# Fitting a minibinder to a helical face of dienelactone hydrolase

A helical surface rich in alanine poses an awkward chemical problem. Its short side chains give a partner little to grip, while the charged residues among them need either water or a suitable polar neighbour. That was the site on the dienelactone hydrolase from Microbacterium faced by this 89-residue minibinder.

Target sequence: MQAAGLHTLRFTFPYLEAGRRMPGPAAHAMLTWRAVIAAARERGSGSVVACGKSYGGRMASMAAAEEAGLDVDALVYLGYPLHQPGKPEKPRVEHLPAVAQPQLFVEGTNDPFVQPLSQLEDAVASCQNATIVWIEGGGHSFEVKGRKRAADEIGAELAPLVARFVLSGFVIDASMQGASGKDAEGDA

Starting binder sequence: MKPLLIKISMTLSAGPPIDFGEIEKKVKSKKEALEFLKSFAESVLKKAEEAGFPLKGKYNKKKGIYIARYQEDKNKEYILTFRLKIEEL

All the complexes were modelled, and every binding outcome was a prediction drawn from them, not a measurement. Each mutant carried a single edit and was compared with the working design, meaning the best binder up to that point.

## The binder helix and the alanine-rich face

The first mutant changed K to W at position 47, in the binder's helix. The lysine had lain along target A35, A38, A39 and E42, forming a salt bridge with the glutamate. With this edit introduced, binding was predicted to weaken. The binder adopted a different pose, with the tryptophan against target T32 and W33. Lysine probably suited the original spot because it offered both a slim hydrocarbon stem to the alanines and a charged tip to the glutamate.

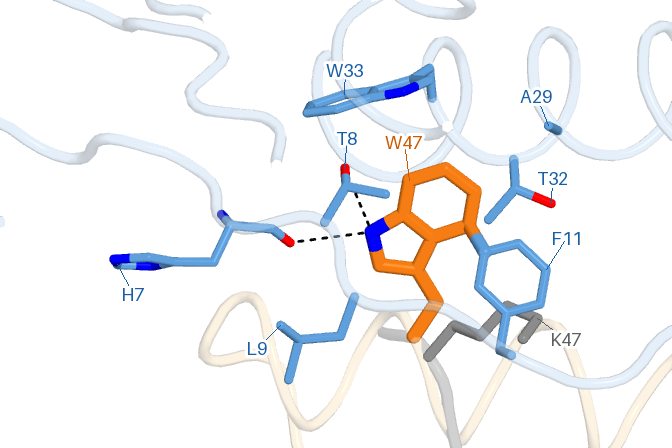
K to W at position 47 near target T32 and W33, with the old binder laid onto the new pose, the old side chain gray, the new one orange and target residues blue. Each close-up shows one of several predicted models, with close polar atoms joined by dashes; the description keeps to bonds found in a majority of the models.

Further back along the helix, F to R at position 40 replaced a ring that rested on target A39, A40 and R43. The edit rendered the modelled binder far less sticky, and no reliable pose emerged. A positive charge was presumably unwelcome against alanine methyl groups and beside another arginine.

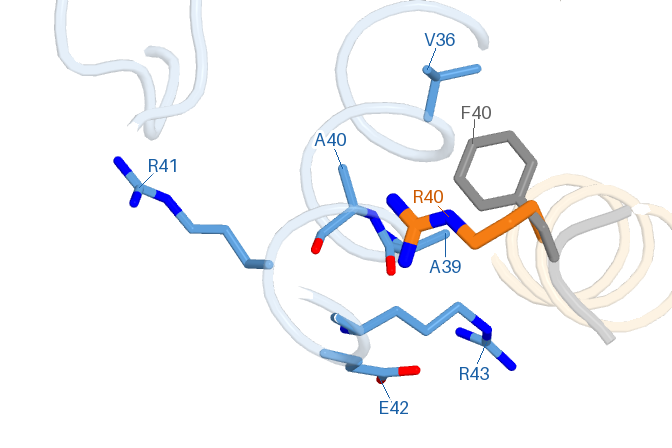
F to R at position 40, with the mutant laid onto the earlier pose beside target A39, A40 and R43.

F to K at position 40 took the same ring away from target A39, A40 and R43. This made predicted binding much weaker. Again the binder could not be placed with confidence, which suggested that lysine's methylenes were no substitute for a broad, uncharged surface. The starting sequence remained the working design.

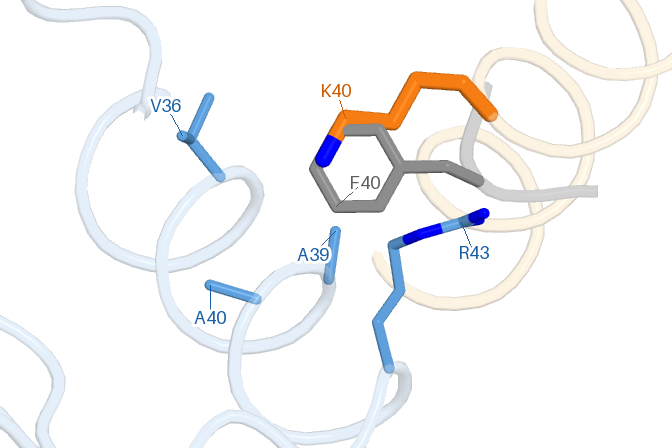
F to K at position 40, with target V36, A39, A40 and R43.

## The binder strands

In the binder's second strand, F to M at position 20 replaced a ring that touched target F13. Once the edit was introduced, binding was predicted to improve. Methionine lay against target A29, T32 and W33. Binder I18 also gained contact with target A29, binder D19 made a backbone hydrogen bond to target W33, and binder E24 paired its backbone with that of target T8. A flexible nonpolar chain apparently fitted this helical surface better than a rigid ring. This mutant became the working design.

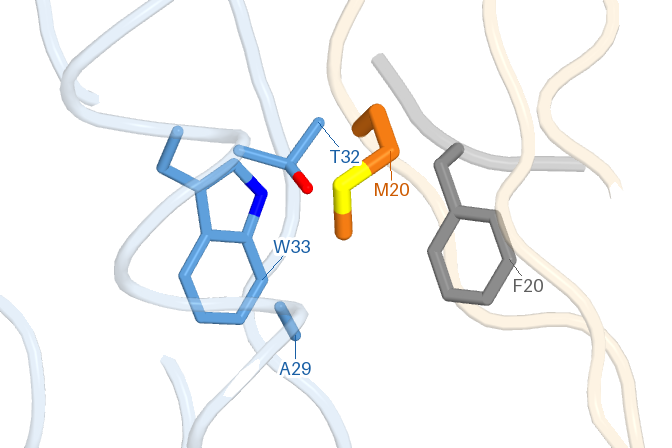
F to M at position 20, with the old binder laid onto the new pose beside target A29, T32 and W33.

In the first strand, L to N at position 12 altered a residue that leaned on target H28 and A29. It left the binder far less sticky in the prediction. Asparagine found no lasting partner, the pose shifted, and binder M10 lost target V36, although some contacts formed elsewhere. The two side chains are similar in size, so the likely trouble was a polar amide where a nonpolar contact had been.

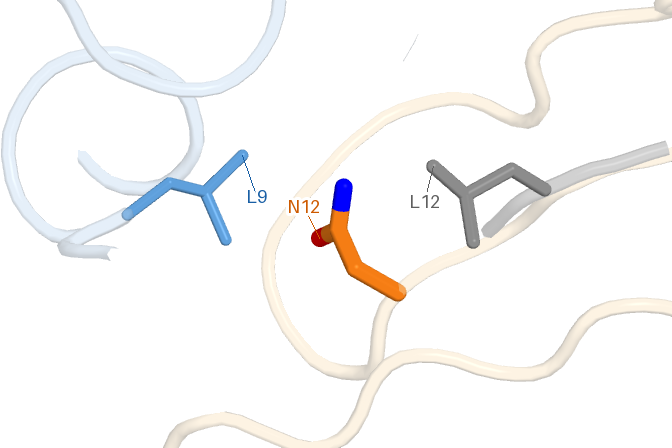
L to N at position 12, with the old binder laid onto the new pose and target L9 drawn.

G to D at position 21 added a side chain where the second strand only grazed target L9, R10 and F11. The edit made computed binding much weaker. There was no trustworthy pose to interpret, but glycine may have allowed a close approach that left no room for a carboxylate.

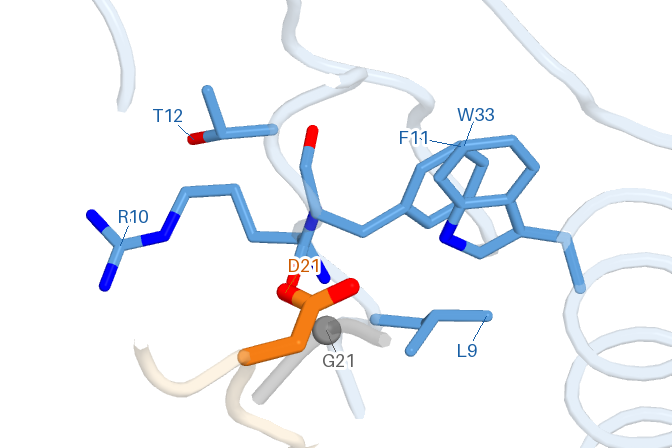
G to D at position 21, with the mutant laid onto the earlier pose near target L9, R10, F11 and W33.

Next door, E to G at position 22 removed the side chain of a residue whose backbone hydrogen-bonded to that of target R10. With glycine there, binding was expected to weaken sharply. The residue now only brushed that arginine, and binder D19 and M20 lost their contacts with target W33. Glycine can make the same backbone bonds, so its extra flexibility may have loosened the strand.

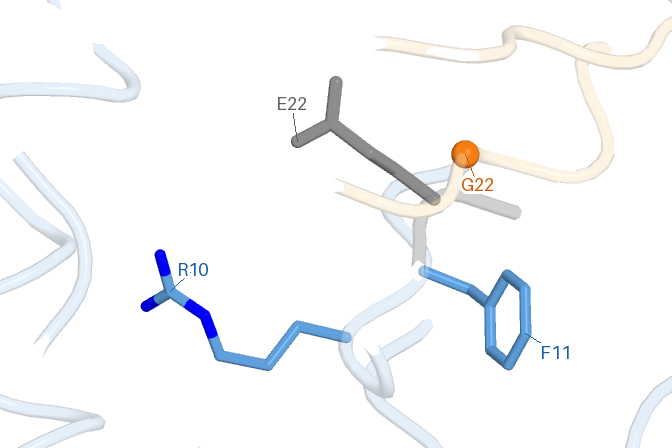
E to G at position 22, with target R10 and F11.

I to L at position 18 moved the branch point of a side chain nestled against target P14, A29 and W33. This rendered the modelled binder much less sticky. In a shifted pose, leucine met target P23 and Y55, and the backbone bonds to target T8 and R10 disappeared. Both residues are similarly hydrophobic, so shape or isoleucine's greater preference for strands probably mattered.

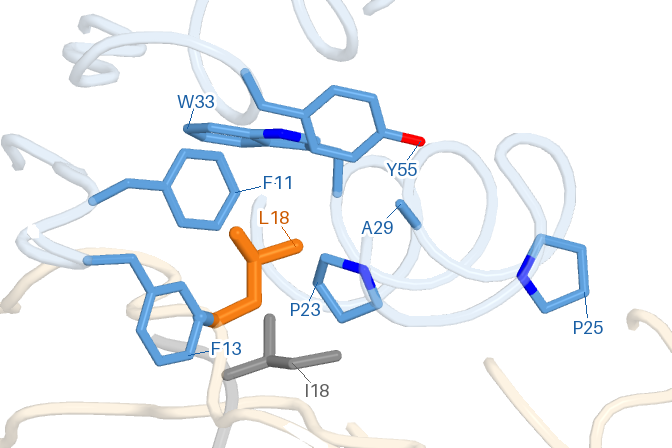
I to L at position 18, with target P23, A29, W33 and Y55.

E to D at position 24 shortened the residue whose backbone paired with target T8. It made predicted binding far weaker. Aspartate formed a salt bridge with target R10, but the backbone pairing went, and binder L12 and I18 both left target A29. The new charge pair seemed not to compensate, perhaps because aspartate is a poor strand former.

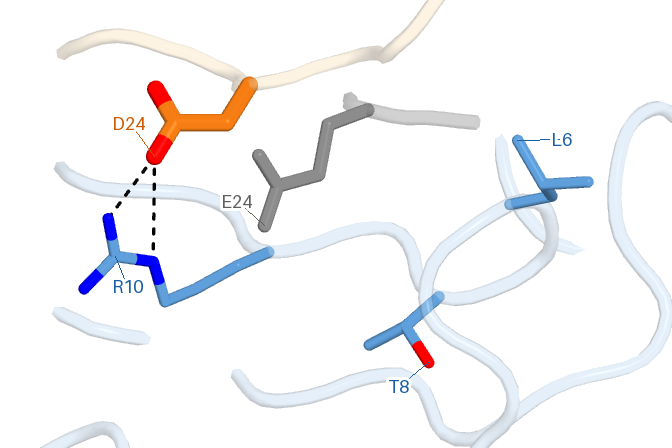
E to D at position 24, with target L6, T8 and R10.

E to I at position 22 revisited the backbone partner of target R10. When this edit was introduced, computed binding weakened, though less severely than with glycine. The pose shifted, the backbone paired with target F11 instead, and binder I18 and M20 lost target A29. Isoleucine may have preserved the strand while favouring a less useful alignment. The working design still carried only the methionine edit.

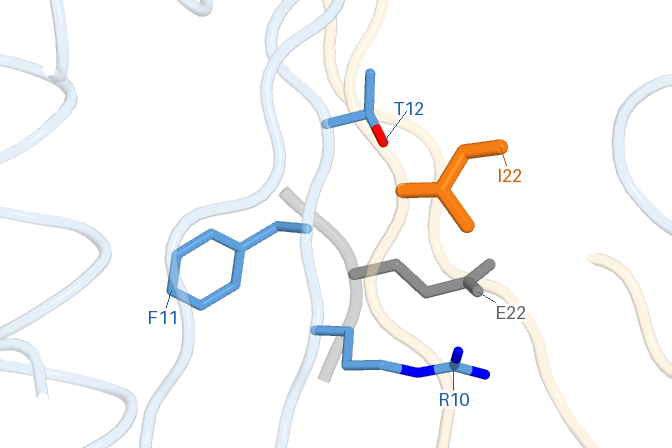
E to I at position 22, with target R10, F11 and T12.

## The target helix from A29 to A35

Back in the binder's helix, A to M at position 51 lengthened a residue that scarcely reached target L31. The edit rendered the binder stickier in the model, and it was carried forward. Methionine spread across target L31, R34 and A35, plausibly covering nonpolar surface beyond alanine's reach. The pose shifted, bringing binder F36 onto target R43 while breaking the hydrogen bonds from binder D19 to target W33 and from binder E22 to target R10. Those bonds were evidently dispensable here, so their loss alone may not explain the earlier setbacks.

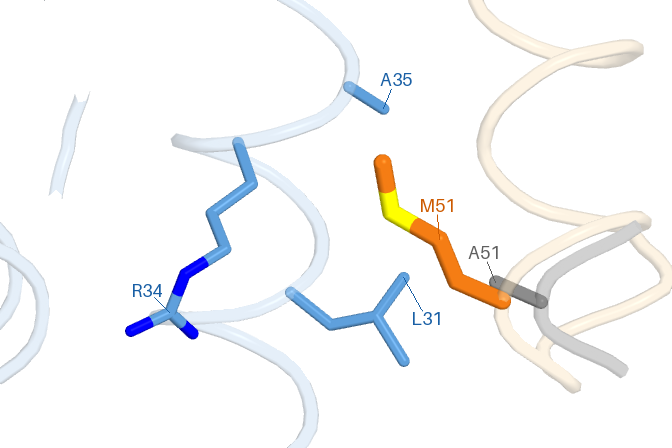
A to M at position 51, with target L31, R34 and A35.

M to V at position 20 shortened the side chain lying on target A29, T32 and W33. This made modelled binding much weaker. The pose shifted, and valine traded those contacts for a backbone hydrogen bond with target F13. Although nonpolar and well suited to a strand, it was probably too short to reach the target helix.

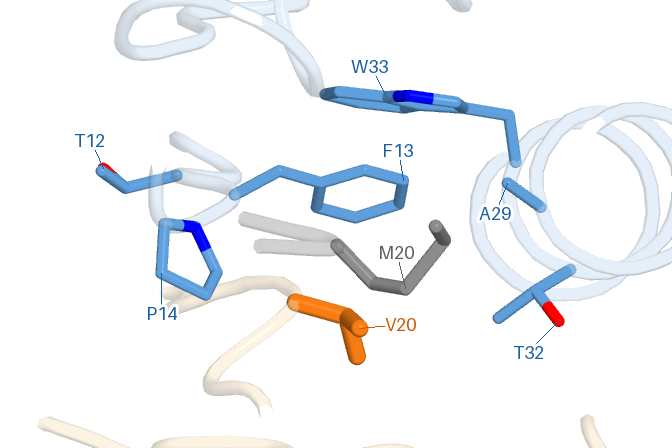
M to V at position 20, with target F13, A29, T32 and W33.

M to W at position 51 enlarged the residue covering target L31, R34 and A35. With tryptophan in place, binding was predicted to fall steeply. The ring touched the same residues, while binder Y78 lost its hydrogen bond to target H28. The contacts hardly explained so large an effect, though a rigid indole may have fitted less comfortably than methionine.

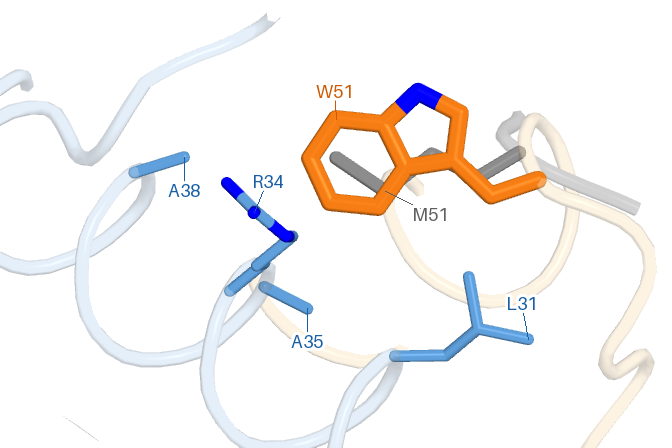
M to W at position 51, with target L31, R34, A35 and A38.

One helical turn away, A to L at position 48 replaced a methyl group in glancing contact with target A35. The predicted result was a stickier binder, which became the working design. Leucine reached both L31 and A35 of the target, and in the shifted pose binder I18 regained target A29. The added nonpolar contact apparently outweighed a looser fit around target E42, which lost its hydrogen bond from binder S43 and its packing with binder K47, though the salt bridge survived.

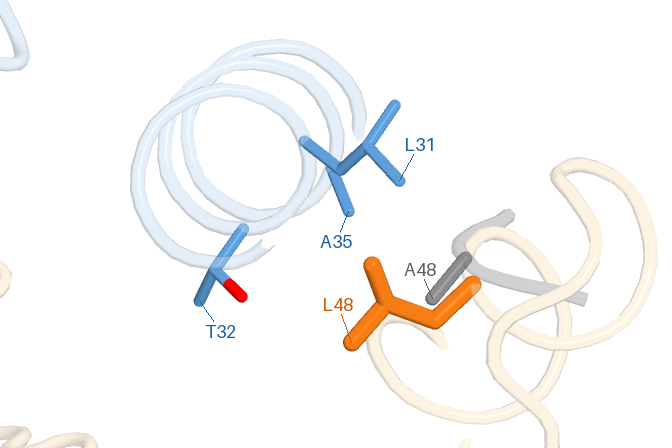
A to L at position 48, with target L31, T32 and A35.

M to S at position 20 put a small polar group in place of the chain spanning target A29, T32 and W33. The edit made computed binding far weaker. Serine paired its backbone with target T12, binder I18 left target A29 and Y55, and the shift brought binder K7 near the like charge of target R10. As with valine, a backbone bond seemed a poor exchange for methionine's reach.

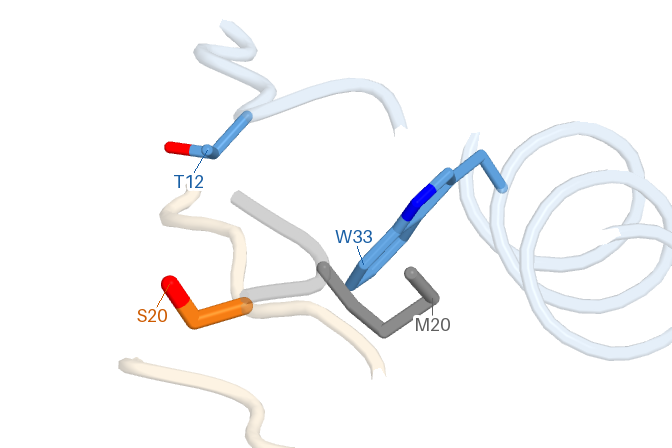
M to S at position 20, with the old binder laid onto the new pose beside target T12 and W33.

## Around target R43

F to R at position 40 came up again, now in a working design whose phenylalanine contacted target A39 and R43. With arginine introduced, binding was predicted to weaken greatly. The binder took a different pose, in which the arginine formed salt bridges with target D152 and E153. As before, the likely reading was that a positive charge did not suit the ring's original patch.

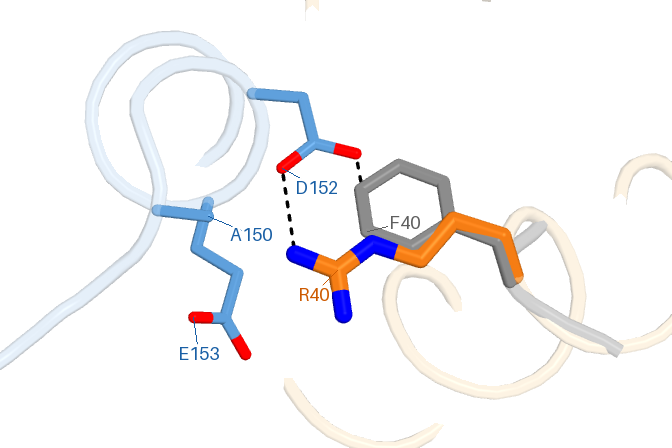
F to R at position 40, with the old binder laid onto the new pose near target A150, D152 and E153.

F to Y at position 36 added a hydroxyl to another ring resting against target R43. This left the modelled binder about as sticky as before. Tyrosine kept the arginine contact, although binder I23 lost touch with target A40. The shared aromatic ring probably did the work in both versions, and the working design kept phenylalanine.

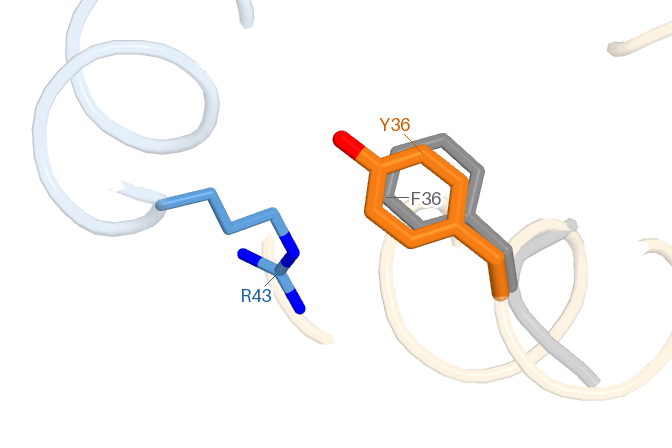
F to Y at position 36, with target R43.

## The whole interface

The best design overall combined F to M at position 20, A to M at position 51 and A to L at position 48. It was predicted to bind far better than the starting binder, and its interface was modelled with confidence.

Final binder sequence: MKPLLIKISMTLSAGPPIDMGEIEKKVKSKKEALEFLKSFAESVLKKLEEMGFPLKGKYNKKKGIYIARYQEDKNKEYILTFRLKIEEL

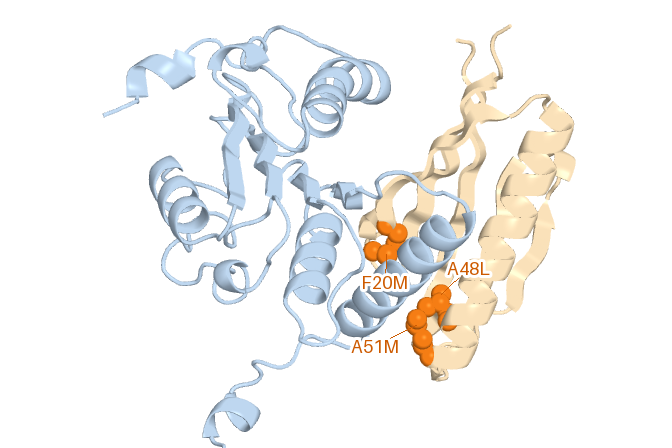
The whole final complex, with the target pale blue, the binder pale orange and the side chains that differ from the start as orange spheres.

The predictions favoured nonpolar side chains with enough reach to cover the target's helical face. Binder M20 served target A29, T32 and W33, while binder L48 and M51 covered the patch around target L31 and A35. Bulk alone was not enough, since methionine outperformed phenylalanine at position 20 and tryptophan at position 51.

Around these, the models preferred to keep binder L12 and I18 near target A29, the uncharged ring of binder F40 against target A39 and R43, and binder K47 paired with target E42. Either phenylalanine or tyrosine served at position 36. Binder S39 and S43 hydrogen-bonded to target R43, and binder Y78 to target H28, but no mutant tested those positions.

The predictions argued against a positive charge at binder position 40, a polar amide at 12, short side chains at 20 and tryptophan at 47 or 51. They also favoured leaving binder I18, G21, E22 and E24 alone, as even conservative edits in that strand could be costly. New salt bridges and backbone bonds did not rescue predicted binding when they came at the expense of the nonpolar fit against the target helix.